User: The target is U6 snRNA-associated Sm-like protein LSm8.

Target sequence: MSTALESYINRTVAIITSDGRMIVGTLKGFDQTINLILDESHERVFSSSQGVEQVVLGLYIVRGDNVAVIGEIDEETDSTLDLGNIRAEPLNSVVH

Starting antibody Fv: VH: EVQLVQSGAEVKKPGESLKISCKGSGYTFPMDYTGWVRQMPGKGLEWMGLIFPFYNVIEYSPSFQGQVTISADKSITTAYLQWSSLKASDTAMYYCARAGNPDHFSVTSWGQGTLVTVSS VL: DIVMTQTPLSSPVTLGQPASISCRSSQSLVEYGDINGLSWLQQRPGQPPRLLIYEASNRFSGVPDRFSGSGAGTDFTLKISRVEAEDVGVYYCMQELRLRFTFGGGTKVEIK

This is the structural model for those sequences.
């Protein structure tokens, strides 16, 4: 985990949280318990009836125990997406 | 023991520069946030900003962006708050505070405060 | 930024009686699950602030059990079950959901 995280530092990442949120931002670092420090971040909120809402978070911490997936965003490709026209069901949380 | 020890009180004139310090001990200083808080005489608390020293990540509250500089020196576990040109309205108590904890994110420790008086 | 509104501004109480302080945020402080990014601080006269309650309801180490926090989302309450002379001071709520932390305006608790 930490070696992979180091390769993402200063990259734009998308994080899928265990509670089903998608958070996009620049990974600036991580702390002692692998909480992620994201800069210029926002949450992308999906719905079946509206376009993707972007909720600005700014400098934001994602708790390490809430990270389900992390991946680098291709910023060039992402910038061409029309989020206002994307419709999708919200992600479900993992509940046992 | 977690301790935050701030530099001593300052009496300054408008237009002078100032750098005050906050030395942290008893924890891994570079891997925790250090924040700065202003309390003007008789007023409440105002968050100014913070630094995560290991990655030099700095966030300012909007009303303090461009008004002060937050920095740190990891080798001596010290955070700094700087003004390039003080104003009379900068007269206040300034606290540093440790934000962050392996188990939760909260402001758990506070410095003793540094009184800054700016008068002509 | 998240605005924190605190009431009352002043709470004069008789020694040994309860006190209750309210805090409302301009947006939900739920981080995930049942975790709310809300703390309560105490500032005694002439002293720096100190942490009383974190994550809305958890007492910090060394804080007497007469202090309790409750609430979620946008509405939070700090209660002191029996006010002691040492509880005189100003109490602040503080949101920790965003790293641009913000404080409530403060509530002065004093013995009448």
């Amino acid at each position: 985990m930490s070696t992979a995280l180091e390769s993402y530092i200063n990259r734009t990442v998308a994080i899928i949280t265990s509670d089903g949120r998608m958070i996009v931002g620049t990974l600036k670092g991580f702390d002692q318990t692998i909480n992620l420090i994201l800069d210029e971040s926002h949450e992308r909120v999906f719905s079946s009836s509206q376009g993707v809402e972007q909720v600005v978070l700014g400098l934001y911490i994602v708790r390490g125990d809430n990270v389900a997936v992390i991946g680098e965003i291709d910023e060039e490709t992402d910038s061409t997406l029309d989020l206002g026209n994307i419709r999708a069901e919200p992600l479900n949380s993992v509940v046992h | 023991e977690v301790q935050l020890v701030q530099s001593g009180a300052e009496v300054k004139k408008p237009g002078e520069s100032l750098k005050i310090s906050c030395k942290g001990s008893g924890y891994t200083f570079p891997m925790d946030y250090t924040g700065w808080v202003r309390q003007m005489p008789g007023k409440g608390l105002e968050w100014m900003g913070l630094i995560f020293p290991f990655y030099n990540v700095i966030e300012y509250s909007p009303s303090f962006q461009g008004q002060v500089t937050i920095s740190a020196d990891k080798s001596i576990t010290t955070a700094y708050l700087q003004w390039s040109s003080l104003k009379a309205s900068d007269t206040a108590m300034y606290y540093c505070a440790r934000a962050g904890n392996p188990d939760h994110f909260s402001v758990t420790s506070w410095g003793q405060g540094t009184l800054v008086t700016v008068s002509s | 930024d998240i605005v924190m509104t605190q009431t009352p501004l002043s709470s004069p109480v008789t020694l040994g009686q309860p006190a209750s302080i309210s805090c409302r945020s301009s947006q939900s402080l739920v981080e995930y699950g049942d975790i709310n990014g809300l703390s309560w601080l105490q500032q005694r006269p002439g002293q720096p602030p100190r942490l009383l309650i974190y994550e809305a309801s958890n007492r910090f180490s060394g804080v007497p059990d007469r202090f309790s926090g409750s609430g979620a989302g946008t509405d939070f309450t700090l209660k002191i079950s029996r006010v002691e002379a040492e509880d005189v001071g100003v109490y602040y709520c503080m949101q920790e959901l965003r790293l641009r932390f913000t404080f409530g305006g403060g509530t002065k608790v004093e013995i009448k």

Reply: All structures and binding outcomes here are computed predictions, not measurements.

User: Numbering each chain sequentially, with H: for heavy, L: for light and no prefix for the target, is the H:Tyr55Phe mutant a stronger binder than its parent, the starting design?

Reply: No, it is predicted to be weaker. In CDR-H2, H:Tyr55 rests against Ile9, Lys28, Gly29 and Phe30. Phenylalanine lacks only the hydroxyl, but the mutant cannot be placed reliably, so the cause is unclear.

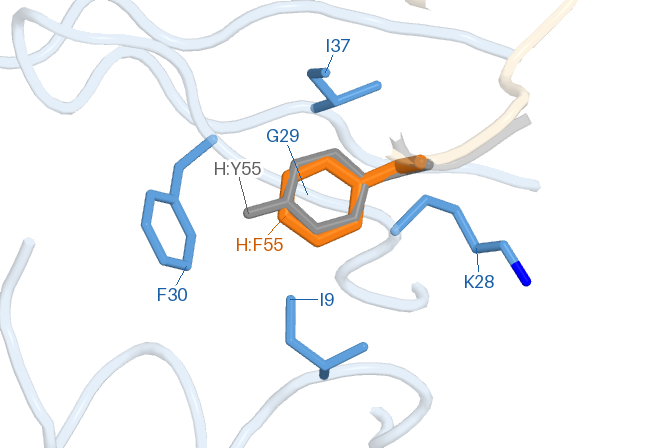
H:Tyr55Phe near Lys28, Gly29 and Phe30, with the old side chain gray, the new one orange and target residues blue. Each close-up shows one of several predicted models, with close polar atoms joined by dashes; the discussion ignores those that don't recur across predictions.

User: Consider H:Tyr33Lys, H:Leu50Phe and L:Tyr32His together. Do they raise, lower or preserve binding?

Reply: They lower predicted binding. In the parent, H:Tyr33 touches Ile61, H:Leu50 has no steady target contact, and L:Tyr32 lies against Asp19, Arg63 and Asn66 while hydrogen-bonding to Asp65. The mutant's pose is uncertain, and no single edit can be blamed.

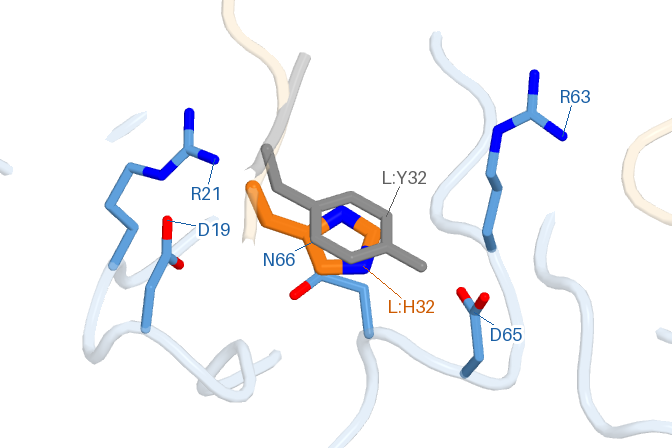
L:Tyr32His with Asp19, Arg63, Asp65 and Asn66.

User: Would H:Tyr55Leu be worth keeping?

Reply: No, predicted binding declines sharply. Leucine is hydrophobic, but its branched shape may fit the surface around Gly29 less well than a flat ring. There is no dependable pose to confirm this.

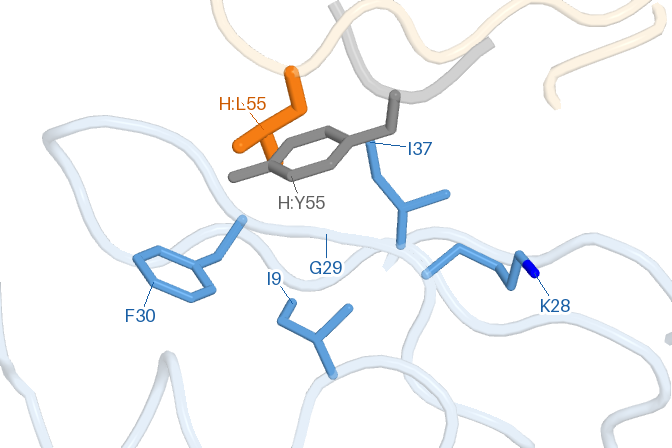
H:Tyr55Leu with Ile9, Lys28, Gly29 and Phe30.

User: Is the L:Glu31Met mutant stronger than the parent?

Reply: No, it is modelled as weaker. This CDR-L1 glutamate makes a backbone hydrogen bond to Arg21 and leans on Arg63. Losing a negative charge beside these arginines is a plausible cost, though the methionine's placement is unresolved.

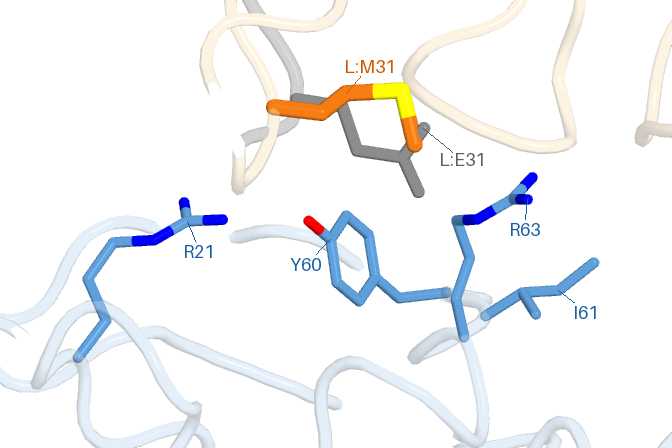
L:Glu31Met with Arg21, Tyr60 and Arg63.

User: What do H:Leu50Lys, H:Val57Lys and H:Phe105Ile together do to binding?

Reply: They lower it greatly in the prediction, leaving no trustworthy pose. H:Val57 normally meets Ile37 and Leu59, and H:Phe105 in CDR-H3 meets Ile61. Bringing charge near this hydrophobic patch while removing a ring probably suits it poorly, but the effects cannot be separated.

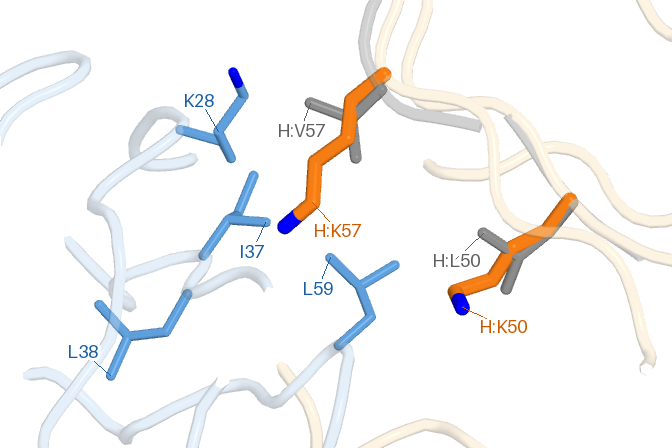
H:Val57Lys and H:Leu50Lys laid onto the parent's pose, with Lys28, Ile37 and Leu59.

User: If L:Leu99Arg were adopted, would it be worth keeping?

Reply: No, binding is expected to decline. This CDR-L3 leucine nestles against Leu59 and Ile61, unlikely partners for a long, charged arginine. That reading rests on the parent, since the mutant has no settled placement.

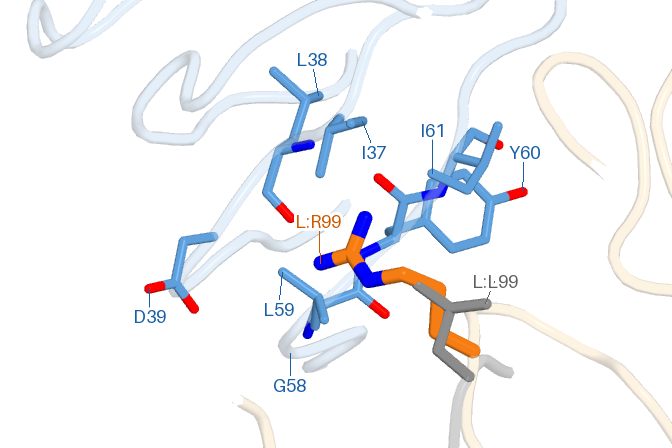
L:Leu99Arg laid onto the parent's pose, with Leu59, Tyr60 and Ile61.

User: Does H:Tyr55Asp make a stronger binder?

Reply: No, a far weaker one is predicted. Its contacts are uncertain, but a short, charged aspartate presumably cannot cover the stretch from Lys28 to Phe30 as the ring does, despite the lysine's opposite charge.

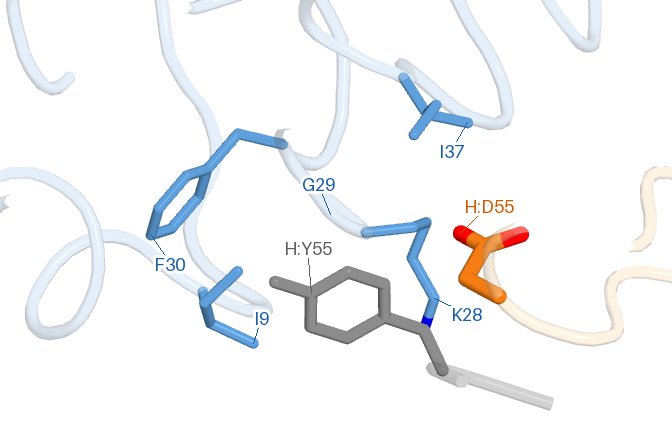
H:Tyr55Asp with Lys28, Gly29 and Phe30.

User: Consider H:Phe52Ile. Does it raise, lower or preserve binding?

Reply: It raises predicted binding, and this mutant becomes the parent. The CDR-H2 residue keeps Ile37 and gives up Asp31. In CDR-H1, H:Pro30 now reaches Asp31, and H:Met31 trades Gln32 for Phe30 and Asn35. Meanwhile H:Tyr33 leaves Ile61 and H:Tyr55 leaves Ile9. The gain may come from the neighbouring loop resettling more than from isoleucine itself.

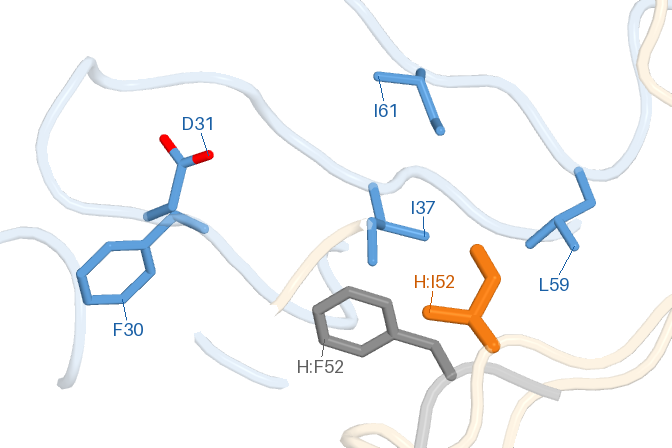
H:Phe52Ile with Asp31, Ile37 and Ile61.

User: Is H:Phe29Ser worth adding?

Reply: Yes, computed binding improves, so it joins H:Phe52Ile in the parent. The CDR-H1 phenylalanine has no lasting target contact, and serine only grazes Asp31, suggesting an indirect benefit. H:Met31 gains Ile61, H:Tyr55 settles against Lys28, and L:Glu31 forms a salt bridge with Arg63, although H:Phe105 loses touch with that arginine.

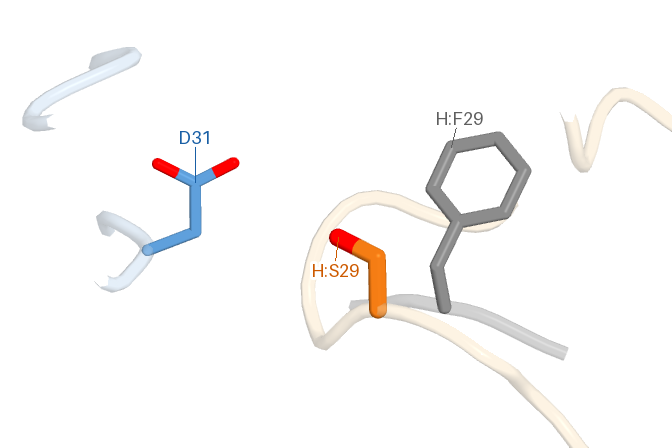
H:Phe29Ser with Asp31.

User: Is the H:Phe105Met mutant stronger than this new parent?

Reply: No, it is predicted to be weaker. Phenylalanine spans Asn35 and Ile61, whereas methionine holds only Ile61. H:Tyr55 also loses Lys28, and L:Glu31 loses its backbone bond to Arg21 and its packing against Arg63. The rigid ring may help seat both chains.

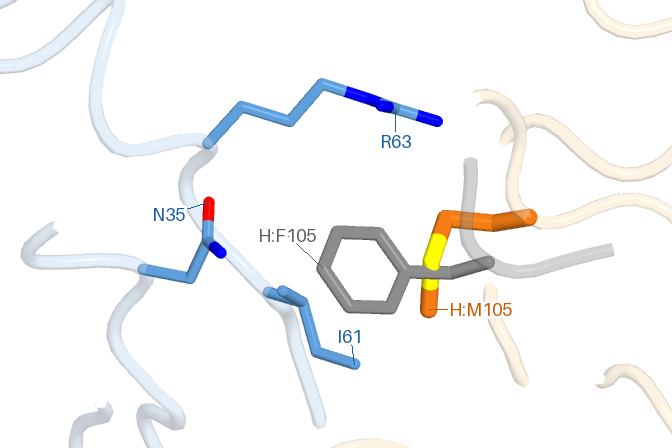
H:Phe105Met with Asn35, Ile61 and Arg63.

User: Does L:Tyr32Phe raise, lower or preserve binding?

Reply: It roughly preserves predicted binding, and the parent keeps tyrosine. Phenylalanine still touches Asp19 and Asn66, drops Arg63, and rests against Asp65 without the hydrogen bond. The hydroxyl therefore looks dispensable.

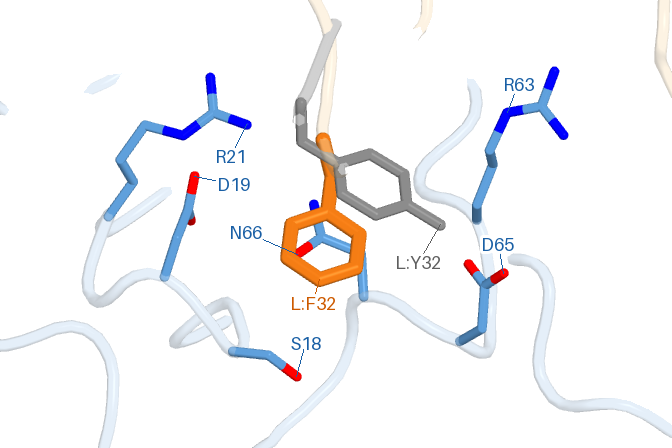
L:Tyr32Phe with Asp19, Arg63, Asp65 and Asn66.

User: Would H:Tyr55Ile be worth adopting?

Reply: No, modelled binding declines. Isoleucine retains Lys28 and Ile37 but loses Gly29 and the hydrogen bond that tyrosine makes to the Phe30 backbone in this parent. Glycine has no side chain, so it may offer a flat surface that a ring covers better.

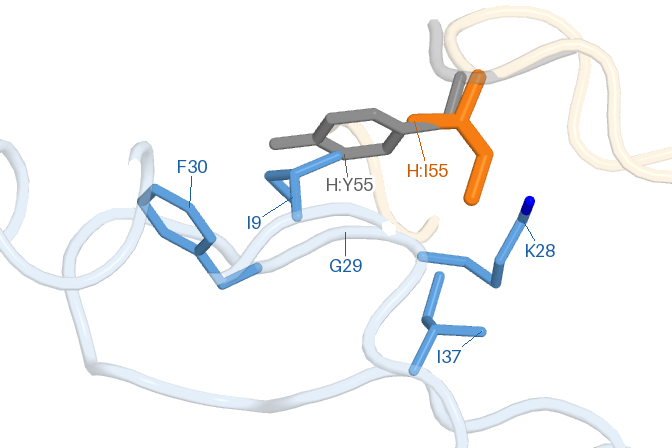
H:Tyr55Ile with Lys28, Gly29, Phe30 and Ile37.

User: Is a mutant with H:Tyr55Gln, H:Phe105Ile and L:Tyr32Asp stronger?

Reply: No, it is computed to be much weaker. H:Gln55 keeps only Ile37, and H:Ile105 holds Ile61 while exchanging Asn35 for Arg63. L:Asp32 still touches Asn66 but puts negative charge beside Asp19 and Asp65, where repulsion is likely. L:Gly33 gains a backbone hydrogen bond to Asp19, while L:Glu31 and L:Ile35 stop packing against Arg63. Any of the edits could contribute.

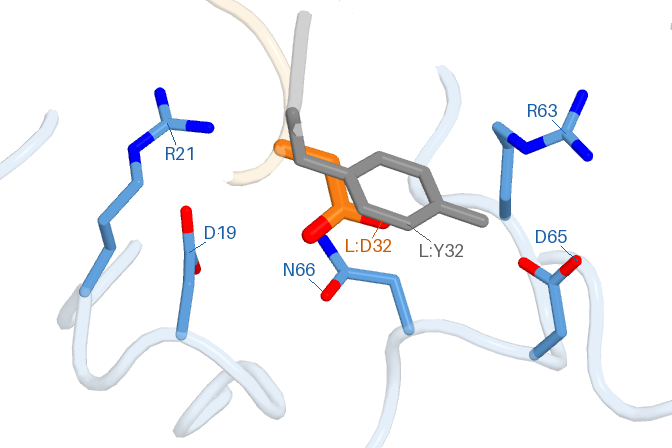
L:Tyr32Asp with Asp19, Asp65 and Asn66.

User: Consider H:Met31Ala. What happens to binding?

Reply: It falls steeply in the prediction. Methionine reaches across Phe30, Asp31, Asn35, Leu36, Ile37 and Ile61, while alanine reaches only Ile37. H:Ser29 gains a hydrogen bond to Asp31, and H:Glu59 is no longer close to the like-charged Asp39, yet these do not compensate. The long, flexible, nonpolar side chain appears to be an anchor.

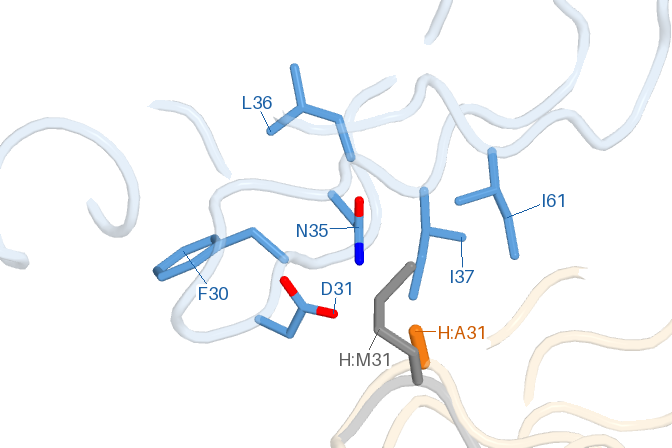
H:Met31Ala with Phe30, Asn35, Ile37 and Ile61.

User: Would H:Ser29Glu, L:Tyr32Gln and L:Leu99Ile be worth keeping together?

Reply: No, expected binding declines greatly. H:Glu29 loses serine's faint contact with Asp31. L:Gln32 touches and hydrogen-bonds to Asn66 but abandons Asp19, Arg63 and Asp65. L:Ile99 still meets Leu59 and Ile61, without the parent's backbone-to-backbone hydrogen bond to Leu59. H:Val57 also leaves Lys28, and L:Ile35 leaves Arg63. The loss cannot be assigned to one edit.

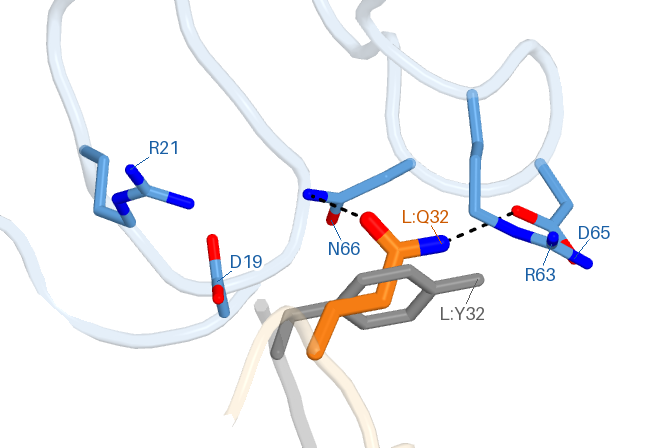
L:Tyr32Gln with Asp19, Arg63, Asp65 and Asn66.

User: Is the H:Phe105Asn mutant a stronger binder?

Reply: No, the prediction is weaker. The small, polar asparagine loses Asn35 and Ile61 and finds no steady partner, and H:Met31 loses Ile61 too. L:Glu31 swaps its backbone bond to Arg21 and packing against Arg63 for a salt bridge with Arg21 and a hydrogen bond to Tyr60. These polar gains apparently cannot replace the ring's coverage.

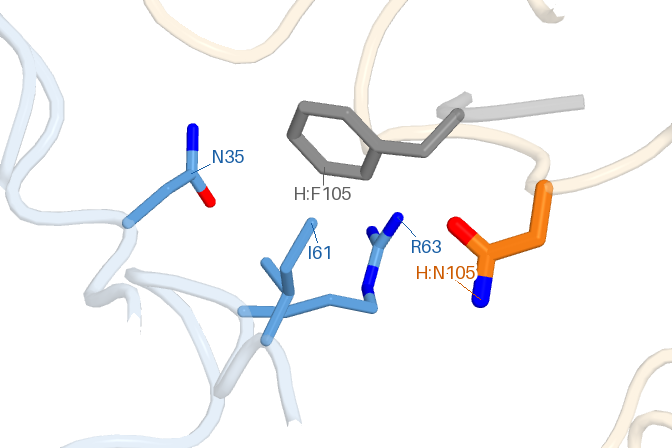
H:Phe105Asn with Asn35, Ile61 and Arg63.

User: Consider H:Ile52Phe, H:Tyr55Phe and L:Val30Ala. Do they raise, lower or preserve binding?

Reply: They raise predicted binding, and this mutant becomes the parent. The restored H:Phe52 touches Ile61 as well as Ile37. H:Phe55 lies over Gly29, Phe30 and Ile37, giving up Lys28 and the backbone hydrogen bond. Neither L:Val30 nor L:Ala30 steadily contacts the target, while L:Leu99 gains Tyr60.

Better hydrophobic packing may explain the gain, but no edit can take the credit alone. In the starting design, H:Tyr55Phe is unfavorable and H:Ile52 beats phenylalanine, so these preferences may depend on the surrounding sequence.

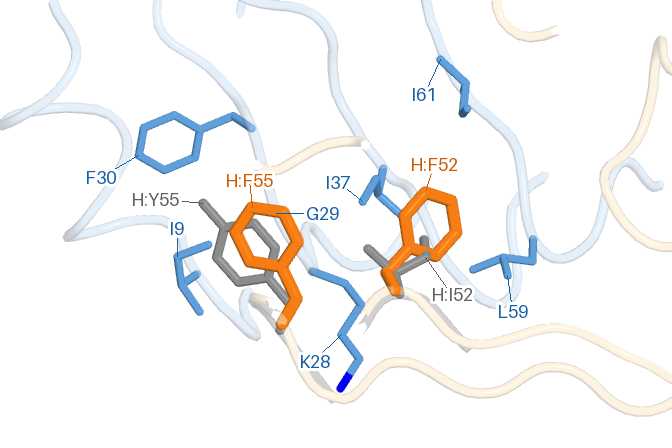
H:Tyr55Phe and H:Ile52Phe with Gly29, Phe30, Ile37 and Ile61.

User: If L:Ile35Arg were adopted, would it be worth keeping?

Reply: Not especially; predicted binding barely changes, and the parent stays. Both side chains at this CDR-L1 position touch Arg63, although arginine brings a like charge close to it. L:Glu31 stops packing against Arg63 and gains a hydrogen bond to Tyr60. These effects may be small or may offset one another.

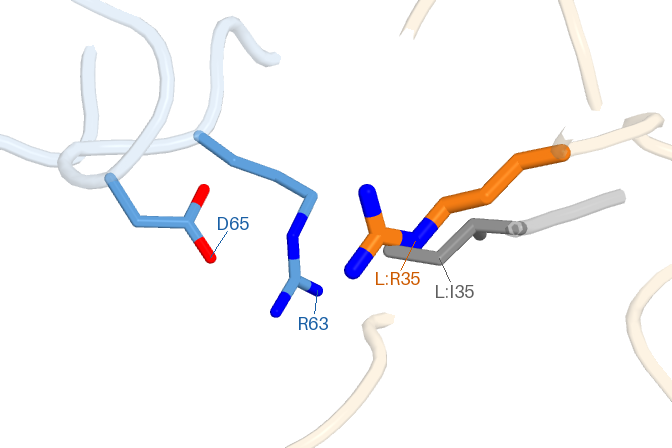
L:Ile35Arg with Arg63 and Asp65.

User: Which design is best overall?

Reply: The current parent, which is predicted to bind far better than the start and has a confidently modelled interface. It carries H:Phe29Ser, H:Tyr55Phe and L:Val30Ala, with the original H:Phe52 restored.

Final sequence: VH: EVQLVQSGAEVKKPGESLKISCKGSGYTSPMDYTGWVRQMPGKGLEWMGLIFPFFNVIEYSPSFQGQVTISADKSITTAYLQWSSLKASDTAMYYCARAGNPDHFSVTSWGQGTLVTVSS VL: DIVMTQTPLSSPVTLGQPASISCRSSQSLAEYGDINGLSWLQQRPGQPPRLLIYEASNRFSGVPDRFSGSGAGTDFTLKISRVEAEDVGVYYCMQELRLRFTFGGGTKVEIK

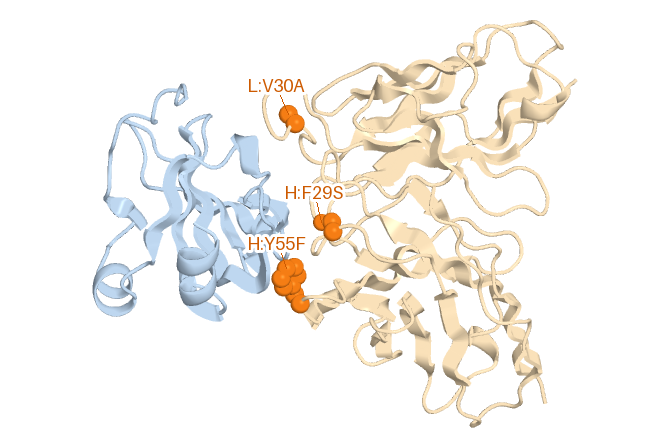
The final complex, with the target pale blue, the binder pale orange and side chains that differ from the start as orange spheres.

User: What does this target want from a binder?

Reply: The predictions favor nonpolar coverage of the strand surface around Ile37, Leu59 and Ile61. Single edits support a long side chain at H:Met31, a ring at H:Phe105 and leucine over arginine at L:Leu99. H:Phe52 and H:Val57 complete that patch, and the former can also be isoleucine. Over Gly29 and Phe30, an aromatic H:Tyr55 or H:Phe55 is favored, depending on context. H:Ser29 is preferred to phenylalanine despite little direct contact.

At the polar edge, the predictions favor acidic L:Glu31 near Arg21 and Arg63, and a ring, L:Tyr32 or L:Phe32, against Asp19 and Asn66. The final model also has a salt bridge from L:Glu55 to Arg63, and hydrogen bonds involving backbone atoms between H:Asp103 and Arg63, L:Arg98 and Val56, and L:Leu99 and Leu59.

They disfavor shortening H:Met31, replacing the ring of H:Phe55 or H:Phe105 with a nonaromatic side chain, and putting charge against the hydrophobic patch. An acid beside Asp19 and Asp65 also looks best avoided, though that evidence comes only from combined edits.